A binder for this site on a macro domain-containing protein from an unclassified Caudoviricetes virus faced a mixed chemical problem. A target helix displayed aromatic and aliphatic side chains among lysine and arginine, with loops and strands alongside. Covering nonpolar surface generally helps two proteins associate, but taking water away from nearby charges is costly unless they find new partners.

The target sequence was: MAKIVESDESIMGSLKTGDILLNFCNIGCNWDTILQSAFRNKFFKAYIADKGTHRGSTDKLGMLTWAKESAGFYVYNLYCFIENKRDGDALRESALIGSLKAAEALHQGRRVIVPWREYCAKTEDRGVLEAAICDIFPDDTEVLFIEF

The starting design, a minibinder of 71 residues, was: VLSRAEVIRALFKAVDKAKNIKELRKYVKALLKKVEDKDNQEFVRDIIEEIKEILADPNADKIFSLGKKIQ

Here is the predicted structure of the unmutated complex.
């Protein structure tokens, strides 16, 4: 199982060259969460990658786009949502698993930074996210959970 | 004729090459002139509008520089 570590640090304070930041996206190409709005100009390549997809296409669910930002870290746009946290559990969990499998296939053993509140609509969602990451990523992958 | 993937790669190069947001705007406007496909033109224009919104932020170049460096 992957090694999950909790962190009190900010996302930008935690990121290192080669790290992967997970970005839990809807299919609307809008980057409308508080975190996404705050980081749109820092993760501009990942934003461009998302804007380059078909807006609203449900074919994106369970897939990802990604970019290597100029600073040398990666942002993976995981397509987990149609309507953000208002989506039902079955849709969000199926899309989460599909997108995490795609992320694992690409991650090359890199450390993974997870802003877990961006995914979670309710308390139980944290456990689902942890279980999915532990089942999908290999034992030697470092995973850092950041609240914000 | 540039494909969507080729336009995205050109935009990534513009982000890497630009030293500041104004220079980024210049490079993306130059890219728009090379894009012939109507849907790709609209996509690049949307990116230009986002850059214009970023330029309105007095901290834009500081934030852009932070995205280019690990702290």
């Amino acid at each position: 199982m992957a090694k999950i570590v909790e962190s009190d640090e900010s996302i930008m304070g935690s990121l290192k060259t080669g790290d992967i930041l997970l970005n839990f996206c809807n299919i609307g190409c809008n980057w409308d969460t508080i975190l996404q709005s705050a980081f749109r100009n820092k993760f501009f390549k990942a934003y461009i990658a998302d804007k380059g997809t078909h807006r609203g296409s449900t074919d994106k669910l369970g897939m990802l786009t990604w970019a290597k930002e100029s600073a040398g870290f990666y942002v993976y746009n995981l397509y987990c949502f149609i309507e953000n946290k208002r989506d039902g559990d079955a849709l969000r969990e199926s899309a989460l698993i599909g997108s995490l499998k795609a992320a694992e296939a690409l991650h090359q053993g890199r450390r993974v930074i997870v802003p877990w509140r961006e995914y979670c609509a309710k308390t139980e969602d944290r456990g689902v996210l942890e279980a999915a990451i532990c089942d999908i990523f290999p034992d030697d992958t470092e995973v850092l959970f950041i609240e914000f | 004729v540039l494909s969507r993937a080729e336009v995205i790669r050109a935009l990534f190069k513009a982000v890497d090459k630009a030293k500041n947001i104004k220079e980024l705007r210049k490079y993306v406007k130059a890219l728009l002139k090379k894009v012939e496909d109507k849907d790709n033109q609209e996509f690049v224009r949307d990116i230009i509008e986002e850059i214009k919104e970023i330029l309105a932020d007095p901290n834009a170049d500081k934030i852009f520089s932070l995205g280019k460096k690990i702290q």

All structures and outcomes described here were predicted by computation, and none was tested in the laboratory.

In the starting model, binder helices 1 and 3 lay against the target stretch from Arg40 to Gly52, with a contribution from helix 2. Helix 4 and the loop after it extended the interface toward the target's loops. Each step edited the working design, meaning the best design found so far, and was judged against it.

## Step 1: positions 4 and 50

R4Y + E50V was computed to be strongly unfavorable. The binder's Arg4, in helix 1, had hydrogen-bonded to the backbone of target Gly52. Its Glu50, in helix 3, had formed a salt bridge with target Arg40 and lain against Phe44 and Tyr47. The variant could not be placed reliably on the target. Losing either charged side chain might have been responsible, and the starting sequence remained the working design.

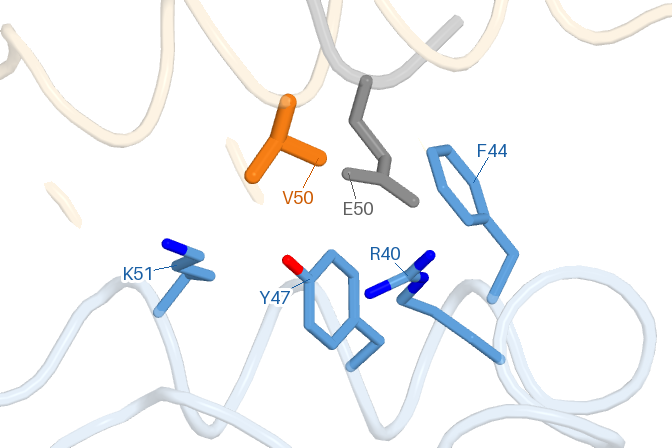
E50V overlaid on the earlier pose, with the old side chain in gray, the new one in orange and target Arg40, Phe44, Tyr47 and Lys51 in blue. Only one of the repeated predictions is pictured each time, with dashes for its possible hydrogen bonds; some don't hold up in repeat predictions, and the text doesn't count them.

## Step 2: positions 11 and 16

The helix 1 pair L11Y + D16T was computed to be highly unfavorable and was dropped. Binder Leu11 had touched target Ile48, while binder Asp16 had paired with target Lys45 and hydrogen-bonded to Ser70. No dependable binding geometry emerged. Tyrosine may have been too bulky, and threonine could not supply a salt bridge, but the two effects were not separated.

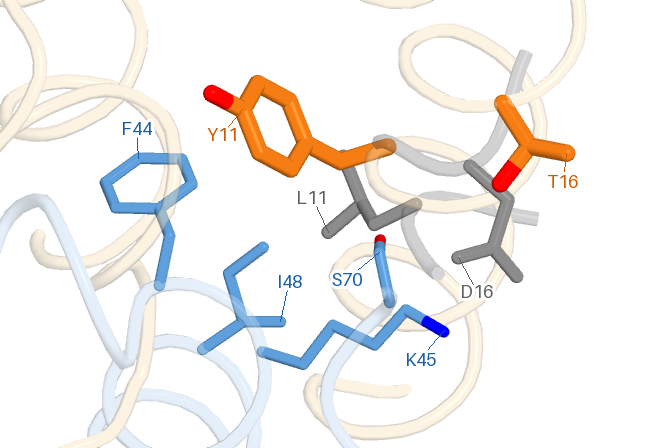
L11Y + D16T overlaid on the earlier pose, near target Phe44, Lys45, Ile48 and Ser70.

## Step 3: positions 50 and 67

For E50A + G67L, the computed effect was very unfavorable, and neither edit was kept. Alanine removed the carboxylate that had paired with target Arg40. Leucine added bulk in helix 4, where binder Gly67 had only grazed target Lys42 and Ala71. With the variant's placement uncertain, lost charge and crowding both remained possible causes.

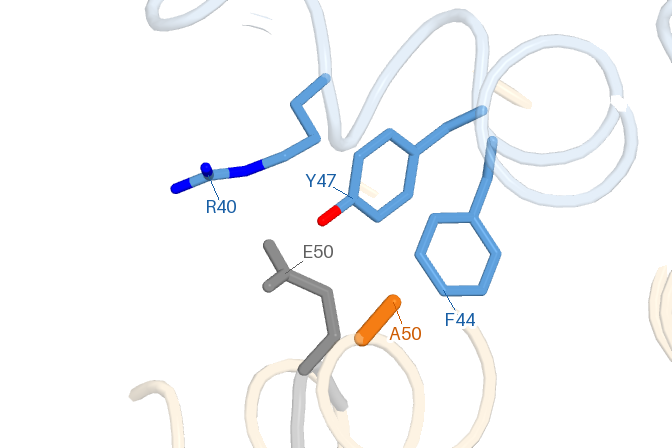
E50A superimposed on the earlier pose, with target Arg40, Phe44 and Tyr47.

## Step 4: position 12

F12V alone was computed to be strongly unfavorable and was set aside. From helix 1, binder Phe12 had spanned target Lys45, Ile48 and Ala67, linking the helix to a strand residue. The valine variant had no well-defined position on the target. A short, branched side chain probably could not cover the surface that the ring had reached.

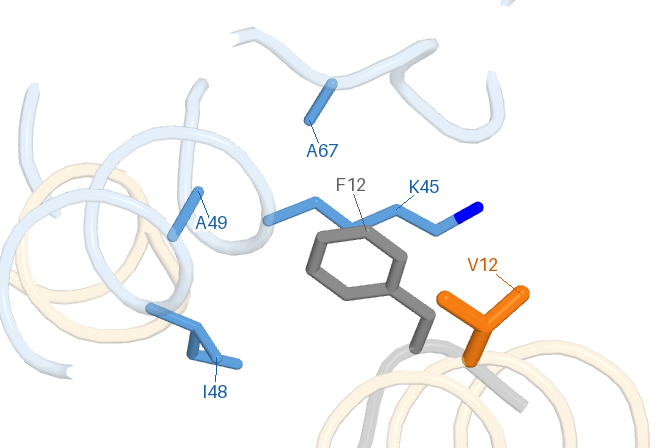
F12V overlaid on the earlier pose, among target Lys45, Ile48, Ala49 and Ala67.

## Step 5: positions 24 and 50

Together, L24E + E50N were computed to be unfavorable by a wide margin, so the working design stood. The first edit put a charge in helix 2, where binder Leu24 had met the nonpolar ring of target Phe44. The second took away the acidic partner of target Arg40. Either could plausibly explain why no convincing complex was predicted.

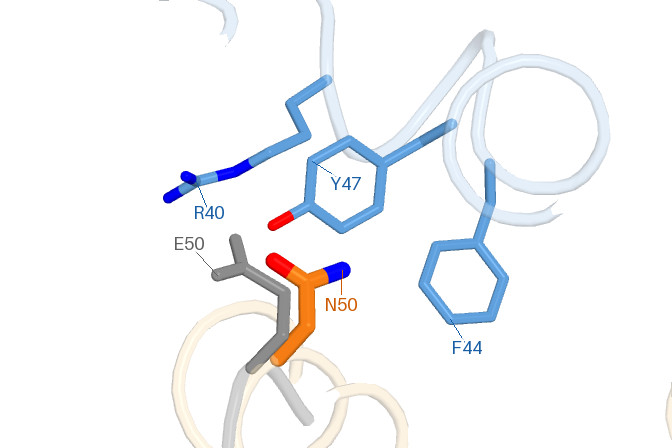
E50N beside target Arg40, Phe44 and Tyr47.

## Step 6: position 68

K68R was computed to be unfavorable and was not adopted. Like the lysine before it, Arg68 in binder helix 4 rested against target Ser70, and elsewhere binder Val15 gained a contact with target Phe44. The positive charge was preserved and no contact was lost, so the contacts did not explain the decline.

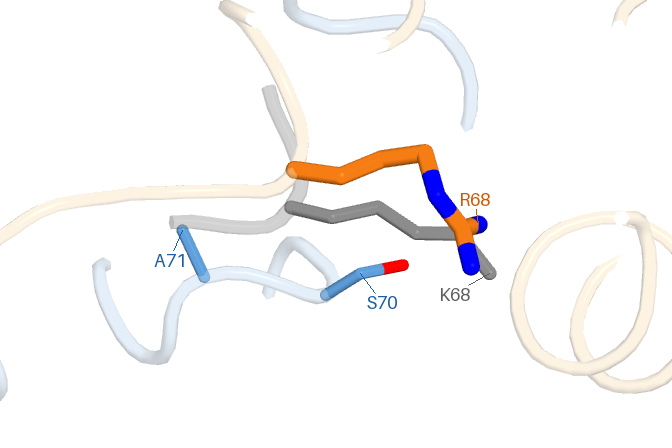
K68R next to target Ser70 and Ala71.

## Step 7: positions 15 and 50

The computed outcome of V15D + E50A was highly unfavorable, and the pair was discarded. Val15, in binder helix 1, had leaned on target Lys45. An aspartate might seem suited to a lysine, but much of a lysine side chain is hydrocarbon, which valine can cover without burying a charge. The prediction gave no trustworthy arrangement, and the simultaneous loss of binder Glu50 left the cause open.

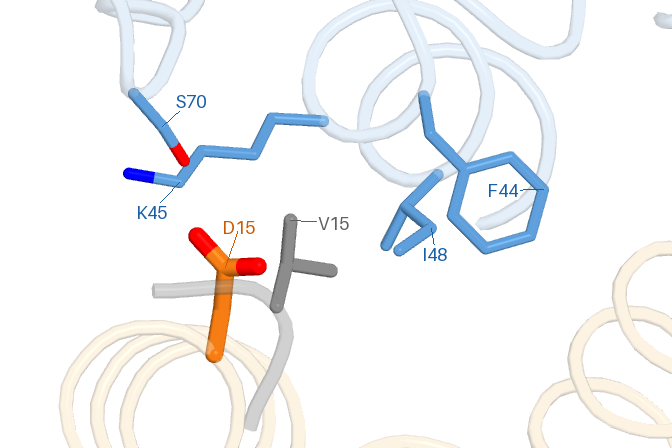
V15D superimposed on the earlier pose, near target Phe44, Lys45, Ile48 and Ser70.

## Step 8: position 43

F43A was computed to be very unfavorable, leaving the working design unchanged. In helix 3, binder Phe43 had covered target Lys51 and Gly52. Because glycine has no side chain, it leaves backbone exposed for a flat ring to lie on. Alanine presumably left that patch bare, although the variant's contacts could not be assigned with confidence.

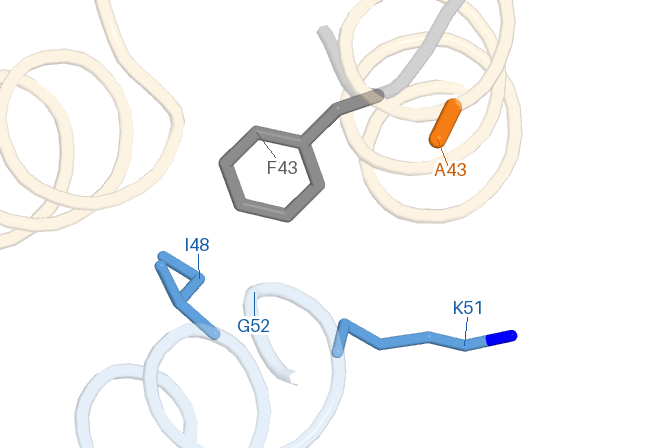
F43A overlaid on the earlier pose, with target Ile48, Lys51 and Gly52.

## Step 9: positions 12 and 15

F12L + V15I was computed to be strongly unfavorable and went no further. Both original helix 1 residues had contacted target Lys45, and both replacements were still hydrophobic, yet the binder found no reliable placement. Taken with F12V, this suggested that position 12 needed the size or flatness of its ring, though crowding by binder Ile15 could also have contributed.

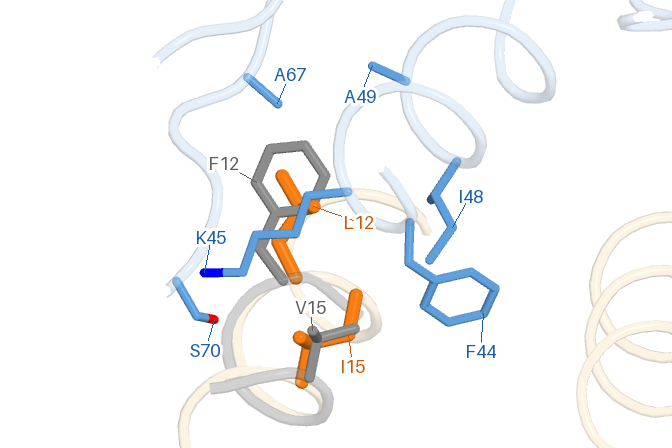
F12L + V15I facing target Phe44, Lys45, Ile48, Ala49, Ala67 and Ser70.

## Step 10: positions 16 and 43

A large unfavorable change was computed for D16R + F43M, and both edits were dropped. Arginine put a positive charge where binder Asp16 had paired with target Lys45. Methionine replaced the rigid ring over target Lys51 and Gly52 with a flexible chain. Repulsion and poorer packing were both reasonable explanations, but the modelled complex was too uncertain to show either.

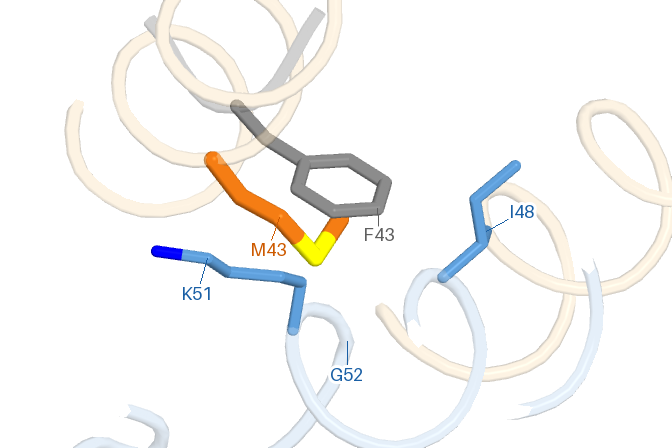
F43M alongside target Ile48, Lys51 and Gly52.

## Step 11: position 11

L11V was computed to be highly unfavorable, and the starting sequence stayed in place. Valine in helix 1 still reached target Ile48, and binder Val15 gained a contact with target Phe44. However, binder Ile47 in helix 3 lost touch with target Phe44 and Lys51. The shorter side chain may have changed how the helices sat on the target, with the cost appearing away from the edit.

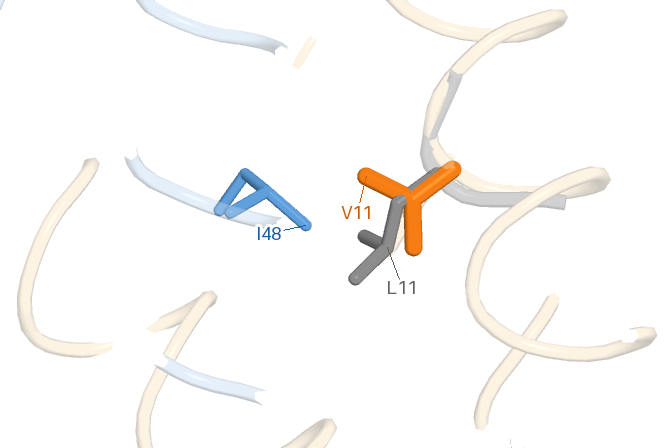
L11V opposite target Ile48.

## Step 12: position 50

E50D was computed to be favorable, and the variant became the working design. Binder Glu50 had paired with target Arg40 and touched Phe44 and Tyr47. Aspartate, one methylene shorter, paired instead with target Lys51 and stayed against Tyr47, now with a hydrogen bond.

Along helix 3, binder Glu53 took over the salt bridge to target Arg40, and binder Asp46 gained bridges to target Lys51 and Arg55. Binder Ile47 gave up its contact with target Ile48. The shorter acid apparently brought a row of negative charges into better register with the target's positive ones.

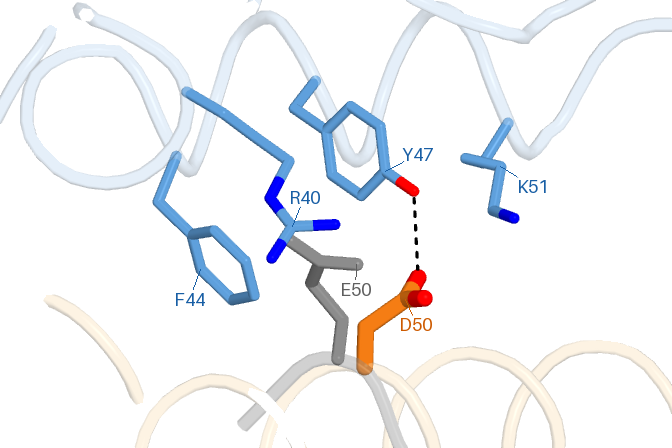
E50D among target Arg40, Phe44, Tyr47 and Lys51.

## Step 13: positions 15 and 66

Applied to the design carrying E50D, V15G + L66A was computed to be very unfavorable and was not kept. Binder Val15 had lain against target Lys45, and binder Leu66, in helix 4, against target Lys42. Both edits removed nonpolar surface, and glycine may also have loosened helix 1. No clear binding arrangement was predicted, and neither edit could be singled out.

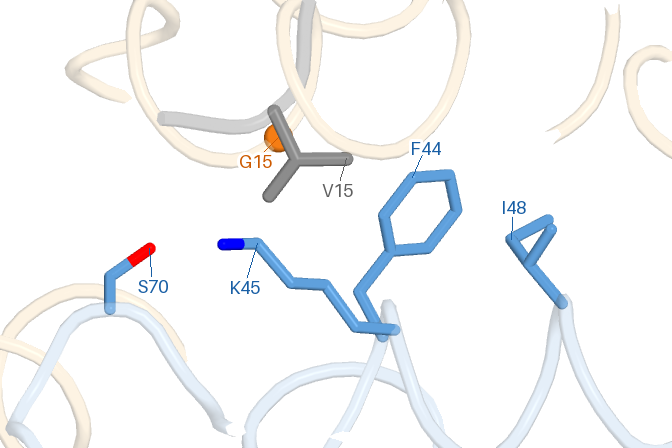
V15G near target Phe44, Lys45, Ile48 and Ser70.

## Step 14: position 50

The effect of D50N was computed to be strongly unfavorable, so aspartate was retained. Binder Asn50 still touched target Tyr47 but lost the hydrogen bond to it and the salt bridge to target Lys51, instead contacting and hydrogen-bonding to target Arg40. New contacts from binder Ile47 to target Ile48 and from binder Ile70 to target Thr17 did not compensate.

Since asparagine is nearly the same size as aspartate, the result pointed to the negative charge. That reading also fitted the earlier paired edits that had put valine, alanine or asparagine here.

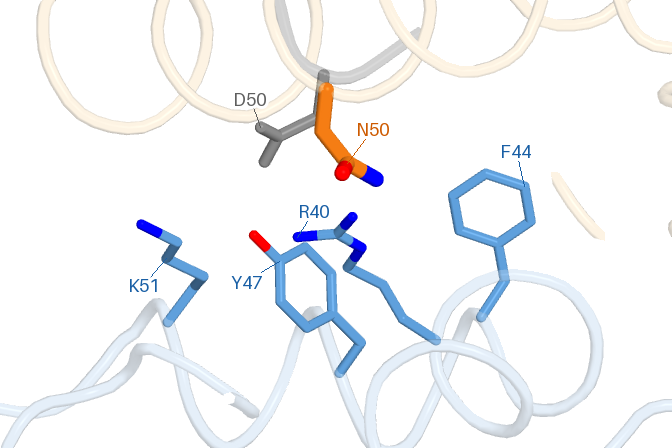
D50N with target Arg40, Phe44, Tyr47 and Lys51.

## Step 15: positions 47 and 70

I47S + I70L was computed to be unfavorable by a large margin and was set aside. Binder Ile47 had contacted target Phe44 and Lys51, while Ile70, in the binder's terminal loop, had nestled among target Leu15, Lys16, Ala71 and Phe73. One edit introduced a small polar residue and the other moved a hydrocarbon branch. The resulting complex was poorly defined, and this step could not apportion the loss.

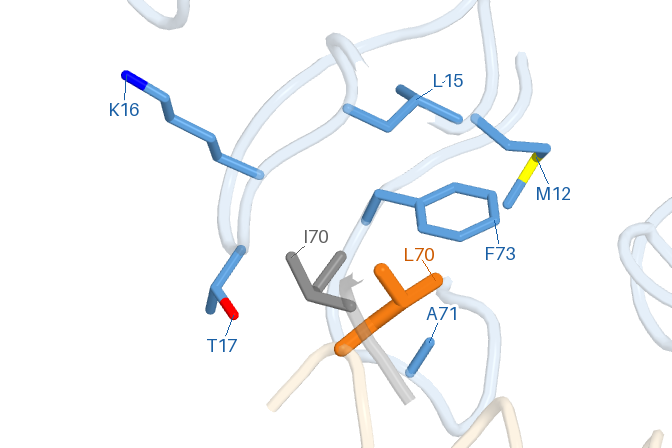
I70L amid target Met12, Leu15, Lys16, Thr17, Ala71 and Phe73.

## Step 16: position 47

On its own, I47S was computed to be highly unfavorable and was discarded. Serine made no consistent target contact where isoleucine had met target Phe44 and Lys51. Binder Asp46 lost its bridges to target Lys51 and Arg55, and binder Ile63 parted from target Lys42, although binder Ile70 gained target Thr17. The isoleucine at 47 probably helped seat helix 3 for charge pairing, and its removal could have sufficed to explain step 15.

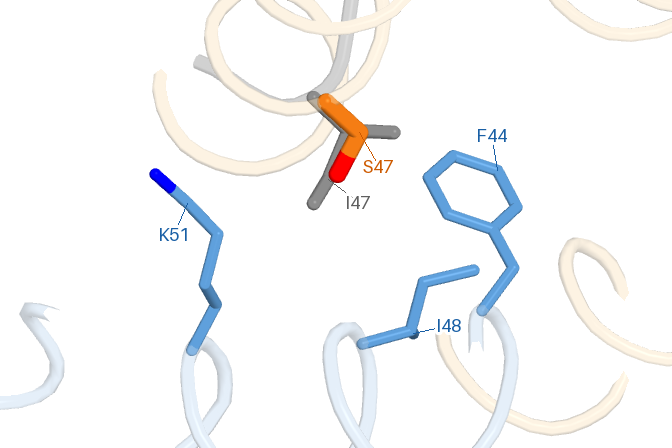
I47S facing target Phe44, Ile48 and Lys51.

## Step 17: position 70

For I70Y, the computed result was strongly unfavorable, and the working design was unchanged. The binder's loop isoleucine had occupied the largely nonpolar patch around target Leu15, Ala71 and Phe73. A larger, rigid ring with a polar hydroxyl may have fitted badly there, but no credible placement was available to confirm this.

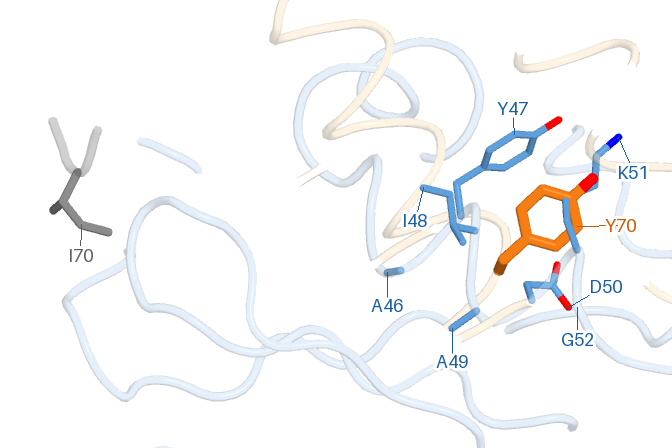
I70Y overlaid on the earlier pose, with target residues Ala46 through Gly52 drawn.

## Step 18: positions 63 and 70

I63Q + I70L was computed to be favorable, and both edits joined E50D in the working design. In helix 4, binder Ile63 had rested on the polar target residues Asn41 and Lys42. Glutamine exchanged that packing for a hydrogen bond to Asn41, a natural pairing of amides. Binder Leu70 kept the contacts with target Leu15, Lys16, Ala71 and Phe73 and added Thr17, while binder Ile54 gained target Arg40.

Better polar matching, a better aliphatic fit or both might have produced the gain. Neither edit was tried alone, so the credit belonged to the pair.

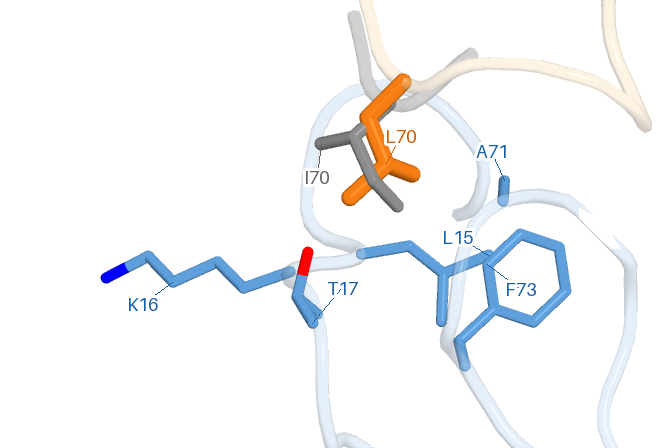
I70L beside target Leu15, Lys16, Thr17, Ala71 and Phe73.

## What the predictions favored

The best design overall carried E50D + I63Q + I70L. It was computed to be far more favorable than the start, and its interface was predicted with confidence.

Its sequence was: VLSRAEVIRALFKAVDKAKNIKELRKYVKALLKKVEDKDNQEFVRDIIEDIKEILADPNADKQFSLGKKLQ

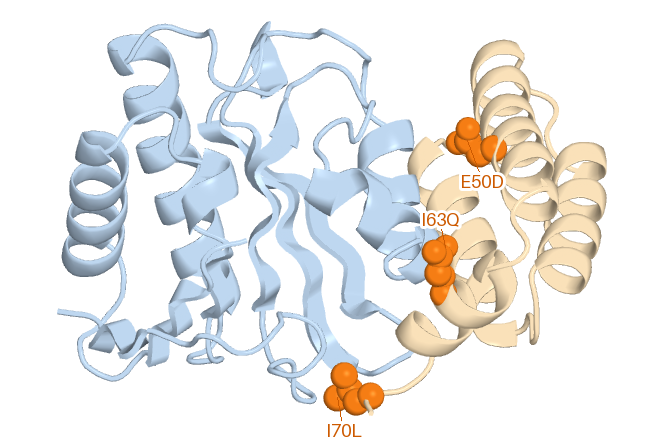
The whole final complex, with the target in pale blue, the binder in pale orange and the side chains from E50D + I63Q + I70L as orange spheres.

The predictions favored a closely fitted nonpolar center. Binder Leu24, Ile47, Ile51 and Ile54 gathered around target Phe44, while binder Leu11, Phe12 and Val15 covered target Lys45 and Ile48, and binder Phe43 lay over target Lys51 and Gly52. Single edits supported keeping aromatic rings at binder positions 12 and 43 and large aliphatic side chains at 11 and 47.

Around that center, they favored acids opposite the target's basic residues: binder Asp16 for Lys45, Asp46 for Lys51 and Arg55, Asp50 for Lys51, and Glu53 for Arg40. The evidence was clearest at binder position 50, where aspartate surpassed glutamate and far surpassed asparagine. At the margins, the preferred design combined a hydrogen-bonding Gln63 with an aliphatic Leu70, and retained Arg4 against the target backbone and Leu66 against target Lys42.

The changes to avoid, according to the predictions, were shrinking the binder's central hydrophobic residues, neutralizing position 50, placing tyrosine at 70 and, less severely, placing arginine at 68. Binder positions 4, 15, 16, 24, 66 and 67 were altered only in unfavorable pairs, so their individual requirements remained uncertain.